# Side-chain edits in a minibinder against a Bacteroidota pilus formation protein

## The starting interface

The starting design was an 85-residue, three-helix minibinder whose first two helices lay against strands and loops of the target, a pilus formation protein N-terminal domain-containing protein from Bacteroidota. All structures and binding effects here were computed, not measured, and may be mistaken.

Target sequence: MKKKSIYLFFLLLAGASLIACDKDDAETNLTFDKNTITLSVDETDTVKVSGGSTPYTAVESDATVVDATVSSAKIAVKGLKVGNTTIKVTDKNGVNATFAVKVEE

Starting design: SYEEMEARKKVSNLSSNAQNIIAIAMAFYNSGEPIDRTFFNQLRADLKEIAGDLEEVLKEFPDPEYQKRLEEVKAYIAIVEAILQ

Predicted structure:
């Protein structure tokens, strides 16, 4: 078995533990109800964001693959083309977080 | 101080973002689908930007905890690079 596979499993466990440790950090940081979504082309889904200080903005890493629209604390995502990409959400103070979008046939 | 508290919040956000990015990378890697190199290269670039931002914070506010966060991000970069080979 490759060392990187074992290392990756241990890293995921350690990362999850670290994220859960600090309530003040959770109140400051942005969180999403879904960290990855899967869409068909022309399908729309909504990701809810919490934390930080409103208002939020959203920027697609690849605007040919997805279209992101912000309404209050909701990010409406429309799949445009088959592919994988991310959307970065930023609050009033520059605090940001990222979720992934898979667009499939 | 105010500046030290703002640095702590920045490091927390950078570390949280890096942890989220590696979680995304691992979810896609573990899906069993072929590796999307454009997507994984974007995740790698995002992690490198985070590491650079942490290095900038460390220049003004040296701190062993912040150094540990930077080393974790470097480890995440190494994992994504291993996936890309």
């Amino acid at each position: 078995m490759k060392k990187k596979s074992i290392y990756l499993f241990f890293l995921l466990l350690a990362g999850a533990s670290l994220i859960a440790c600090d309530k003040d950090d959770a109140e400051t940081n942005l969180t999403f109800d879904k960290n990855t979504i899967t869409l068909s082309v022309d399908e729309t889904d909504t990701v809810k964001v919490s934390g930080g200080s409103t208002p939020y903005t959203a920027v697609e890493s690849d605007a040919t693959v997805v279209d992101a629209t912000v309404s209050s604390a909701k990010i409406a995502v429309k799949g445009l083309k088959v592919g994988n990409t991310t959307i970065k959400v930023t609050d009033k103070n520059g605090v940001n977080a990222t979720f992934a979008v898979k667009v499939e046939e | 101080s105010y500046e030290e508290m703002e640095a702590r919040k920045k490091v927390s956000n950078l570390s949280s973002n890096a942890q989220n990015i590696i979680a995304i990378a691992m979810a896609f890697y573990n899906s069993g689908e072929p590796i999307d190199r454009t997507f994984f290269n974007q995740l790698r670039a995002d992690l490198k930007e985070i590491a650079g931002d942490l290095e900038e914070v460390l220049k003004e506010f040296p701190d062993p905890e912040y150094q540990k966060r930077l080393e974790e991000v470097k480890a995440y970069i190494a994992i994504v690079e291993a996936i890309l080979q």

On helix 1, binder S12, N13, N17 and N20 formed hydrogen bonds along target D25, N29, N96 and T98. Binder I24 rested on target T98, F99 and A100, and binder F28 on target T36, N84, A100 and K102. From helix 2, F39 covered target N84, T85 and T86.

## Helix 1 and the neighbouring face of helix 2

N20R, in helix 1, was predicted to bind more tightly than the starting design. The asparagine had hydrogen-bonded to the backbone of target T98. In a shifted pose, the arginine instead bonded to target N35 and the L30 backbone and lay against F32 and N35. Its length probably let it combine packing with more distant hydrogen bonds. The edit was carried forward.

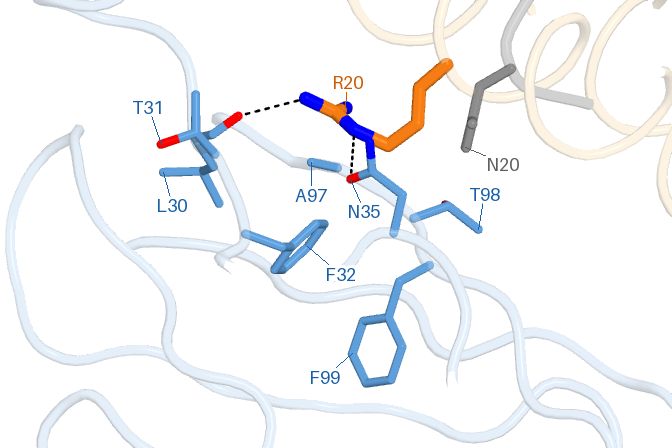
N20R, with the old side chain in gray, the new one in orange and target residues, including L30, F32, N35 and T98, in blue. The close-ups each come from a single predicted structure, whose polar contacts are dashed; a bond that most other predictions lack is treated as absent in the text.

F28T, further along helix 1, was expected to reduce affinity greatly. The phenyl ring had spanned target T36, N84, A100 and K102, whereas threonine kept no lasting contact, probably because it was too short. The pose moved, and binder D36 lost its hydrogen bond to target N84.

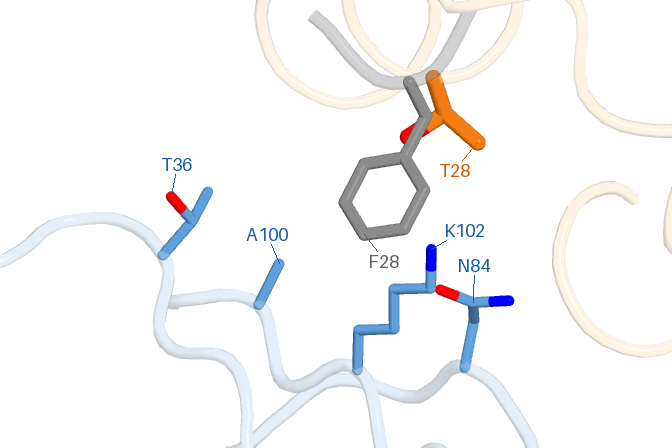
F28T beside target T36, N84, A100 and K102.

D46H, in helix 2, left predicted affinity essentially unchanged. The aspartate had only grazed target T86, while histidine hydrogen-bonded to it and packed against T86 and T98. Binder E49 also gained a salt bridge to target K88. The added contacts brought no evident benefit, and the edit was set aside.

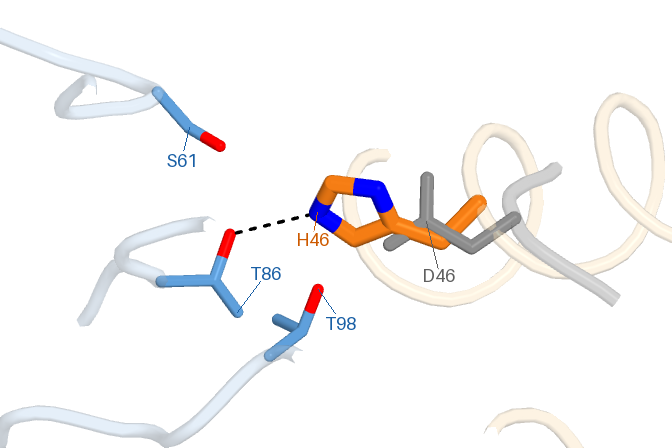
D46H with target S61, T86 and T98.

The helix 1 variant Y29L was predicted to bind more weakly. Tyrosine had no persistent target contact in the best design so far, and leucine made none either. Binder F39 lost its packing against target A100, but the contacts offered no clear explanation.

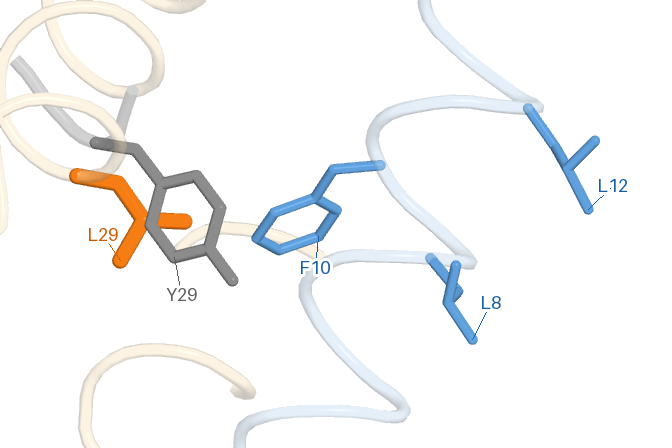
Y29L near target L8, F10 and L12.

## Helix 2 and the target strand from N84 to T86

F39D+I83N, in helices 2 and 3, was predicted to bind far more weakly. The variant could not be placed reliably on the target. Binder F39 had covered target N84, T85 and A100, and a short, charged aspartate would probably replace that ring poorly. Binder I83 had no regular target contact, but a polar residue there might have disturbed the fold, so neither edit could be blamed alone.

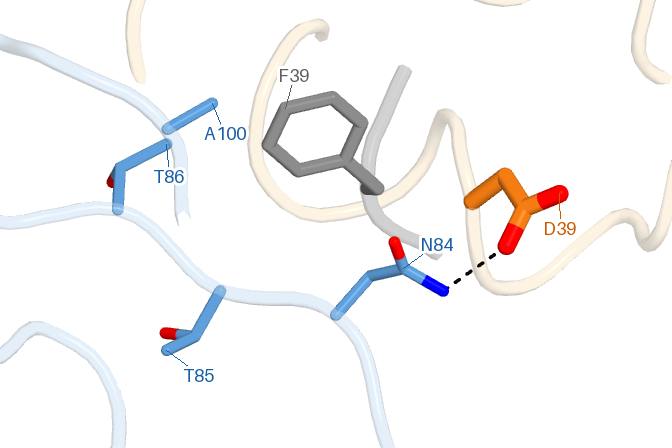
F39D with target N84, T85, T86 and A100.

E33I+Q42N, in the connecting loop and helix 2, was expected to reduce affinity. Isoleucine packed against target K102, which the glutamate had only brushed, but could not complement its charge. The shorter asparagine stayed near target S61 and lost a marginal contact with T86. The pose also shifted, and the effects of the two edits could not be separated.

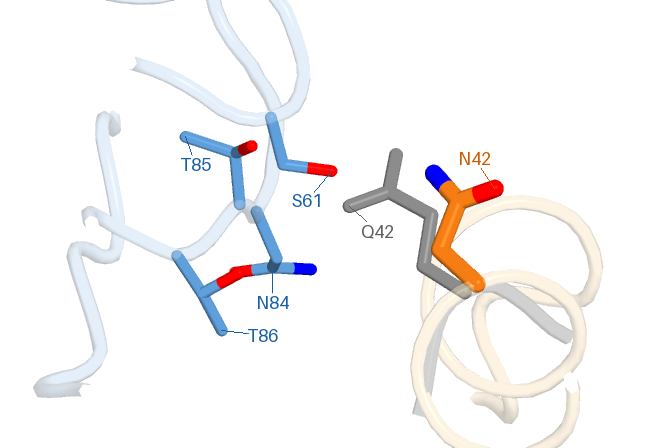
Q42N with target S61, N84, T85 and T86.

## Helix 1 and the target strand from N96 to A100

For N13A+I24H, both in helix 1, much weaker binding was predicted. No dependable pose emerged. Alanine could not supply the side-chain hydrogen bond that binder N13 had made to the target N96 backbone, and histidine put a polar ring where binder I24 had met nonpolar target F99 and A100. Either change could have been responsible.

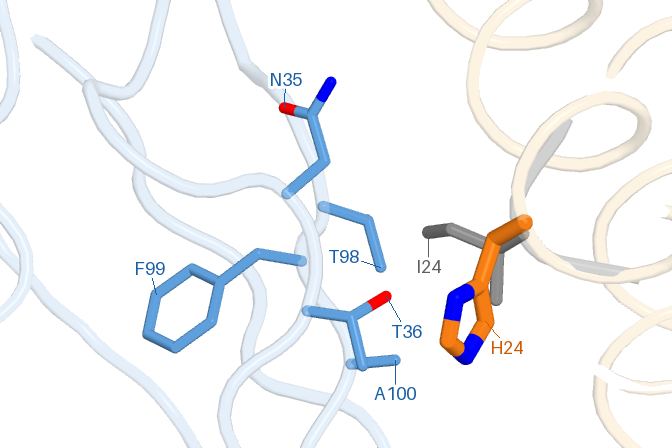
I24H, overlaid on the earlier design's pose, with target N35, T98, F99 and A100.

N17H+I22M, also in helix 1, was predicted to bind about as tightly as the best design so far. Histidine exchanged the hydrogen bonds to target N96 for one to T98 and for packing against N96 and A97. Methionine only skimmed target L13. Gains and losses may have balanced, and neither edit was kept.

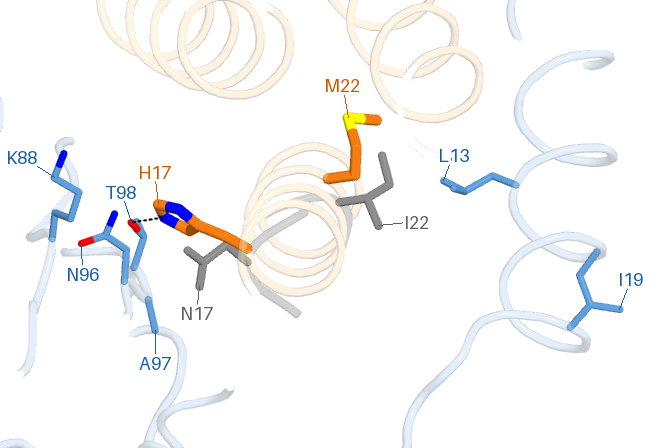
N17H+I22M with target L13, N96, A97 and T98.

F28L+R69V, in helices 1 and 3, was expected to reduce affinity sharply. Leucine lost all of the ring's steady contacts, the pose shifted, and binder I24 came away from target F99. Position 69 had little contact with the target before or after. Although R69V may have contributed, the resemblance to F28T suggested that position 28 needed the reach of a ring as well as hydrophobicity.

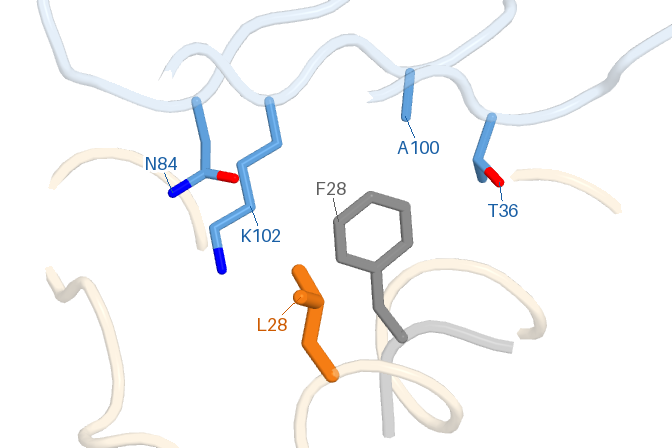
F28L beside target T36, N84, A100 and K102.

I24W, in helix 1, was predicted to bind much more weakly. Tryptophan retained the contacts with target F99 and A100, reached T86 and T98, and hydrogen-bonded to the N35 backbone. However, binder F28 lost target N84 and K102, and binder R20 no longer packed against target N35. The bulky indole apparently gained its contacts at its neighbours' expense.

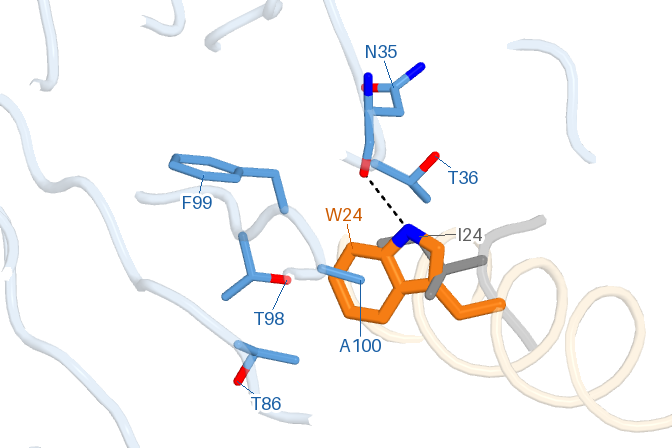
I24W among target N35, T86, T98, F99 and A100.

With S15K, earlier in helix 1, expected affinity stayed about the same. The serine had no stable partner on the target, whereas lysine formed a salt bridge with target D22 in a shifted pose. Such pairs may barely repay the cost of displacing water and ordering a flexible side chain. The best design so far still carried only N20R.

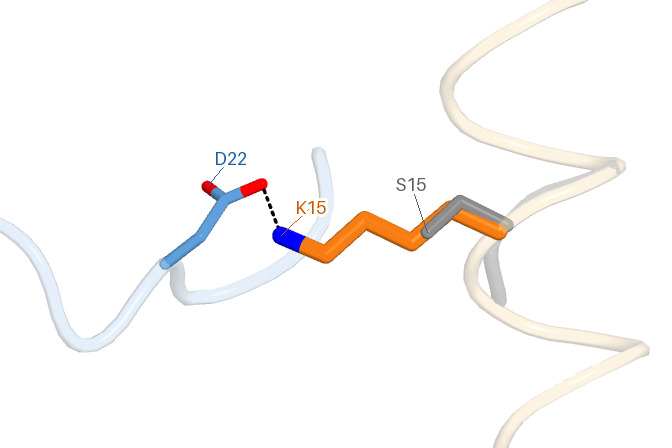
S15K with target D22.

## Helix 2 and adjoining positions on helix 1

F39E+D46N, both in helix 2, was expected to reduce affinity severely. The modelled complex had no trustworthy arrangement. Binder D46 had scarcely met target T86 and had tolerated histidine, whereas binder F39 had lain across target N84, T85 and A100. Replacing the ring with an acid was thus the likelier cause, though it was not tested alone.

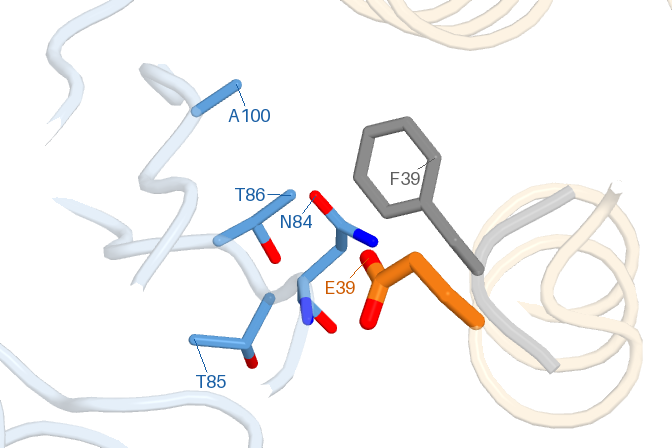
F39E with target N84, T85, T86 and A100.

Y29K+D46H, in helices 1 and 2, was expected to enhance affinity. Histidine again hydrogen-bonded to target T86 and packed against T86 and T98, while lysine, like the tyrosine, had no sustained target contact. As the pose shifted, binder N13 gained packing against target N29 and a bond to the L30 backbone, and binder N17 moved its hydrogen bonding from target N96 to the T98 backbone. Because D46H alone had been neutral, Y29K appeared to matter, by itself or together with the histidine, though no contact of its own explained why. Both edits were carried forward with N20R.

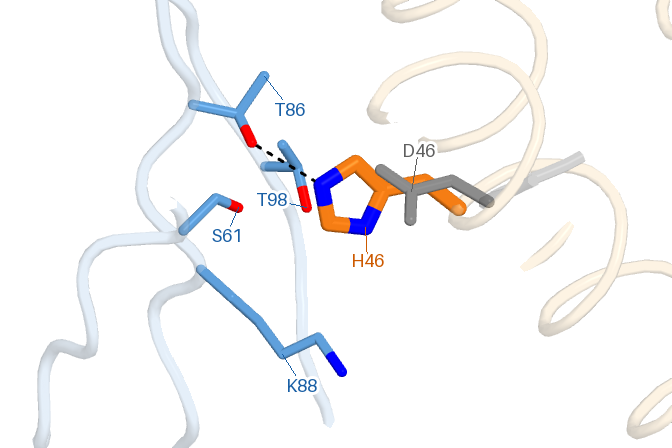
D46H with target S61, T86, K88 and T98.

F39H, in helix 2, was predicted to bind more weakly than this new best design. Phenylalanine had by now covered target N84, T85, T86 and A100, and histidine held only N84 and T85. The pose shifted, and binder N13 lost its bond to the target L30 backbone. A smaller, more polar ring seemed only a partial substitute.

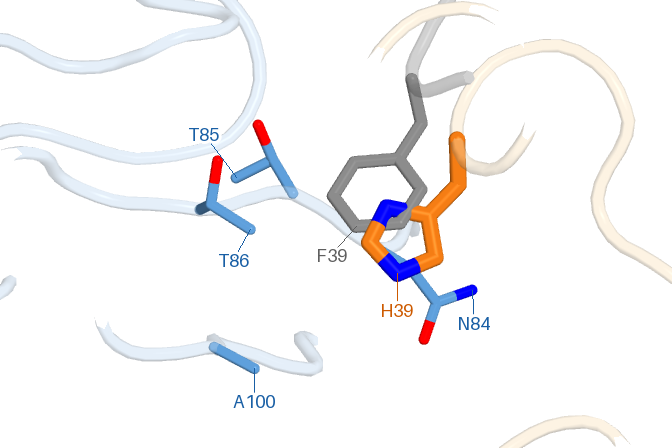
F39H with target N84, T85, T86 and A100.

The helix 2 pair Q42V+E49Q was expected to reduce affinity. Binder Q42 had lain against target S61 and T85 and hydrogen-bonded to T85 and the T86 backbone, whereas the short, nonpolar valine merely brushed T86. Neutral glutamine at position 49 gave up the salt bridge to target K88. Both losses plausibly contributed, in unknown proportions.

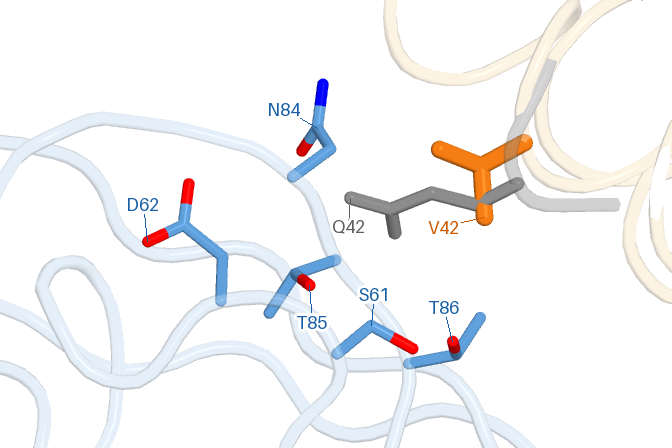
Q42V with target S61, T85 and T86.

I21P, within helix 1, was predicted to bind far more weakly. The isoleucine had made only glancing contact with target T98, yet the variant could not be positioned with confidence. Proline lacks the backbone amide hydrogen that helices rely on, so it probably distorted the helix carrying binder R20, I24 and F28.

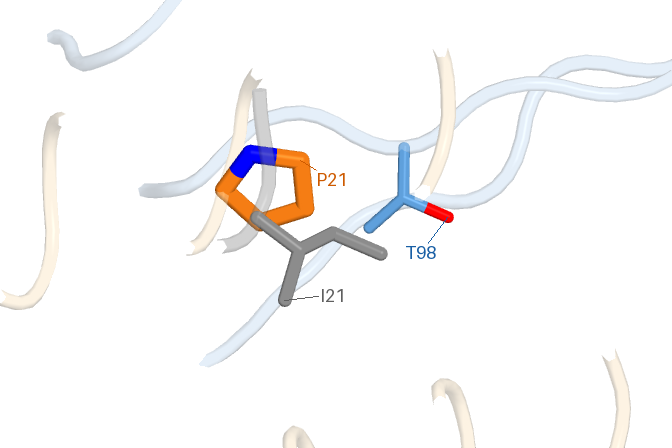
I21P, overlaid on the earlier design's pose, with target T98.

## The interface as a whole

The best design overall was N20R+Y29K+D46H, which was predicted to bind far more tightly than the starting design, with a confidently modelled interface.

Final design: SYEEMEARKKVSNLSSNAQRIIAIAMAFKNSGEPIDRTFFNQLRAHLKEIAGDLEEVLKEFPDPEYQKRLEEVKAYIAIVEAILQ

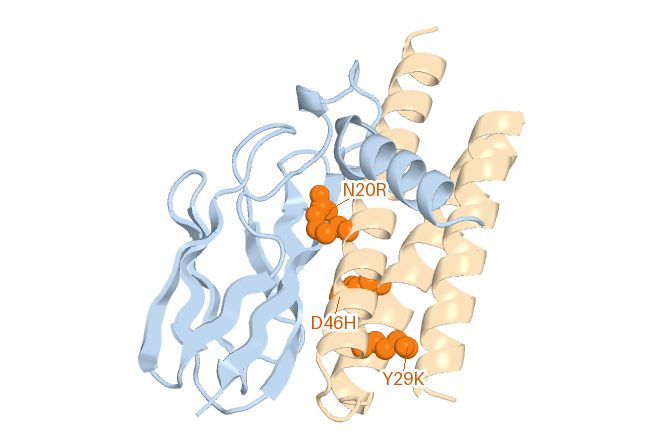
The final complex, with the target in pale blue, the binder in pale orange and the side chains that differ from the start as orange spheres.

The predictions favored a nonpolar centre around target N84 and A100, with phenylalanine at binder positions 28 and 39 and a compact isoleucine at 24. Around it, they favored polar side chains with enough reach. On helix 1, these were arginine at 20, directed at target L30 and N35, and asparagines at 13 and 17 bonding to the target backbone, although histidine appeared tolerable at 17. On helix 2, they were glutamine at 42 against target T85 and T86, and glutamate at 49 opposite target K88. Histidine at binder position 46 was favored only alongside lysine at 29.

The predictions disfavored smaller side chains at binder position 28, acidic or polar ones at 39, tryptophan at 24, leucine at 29 and proline within helix 1. Extra contacts did not by themselves improve predicted affinity, particularly when they came with the loss of existing aromatic packing.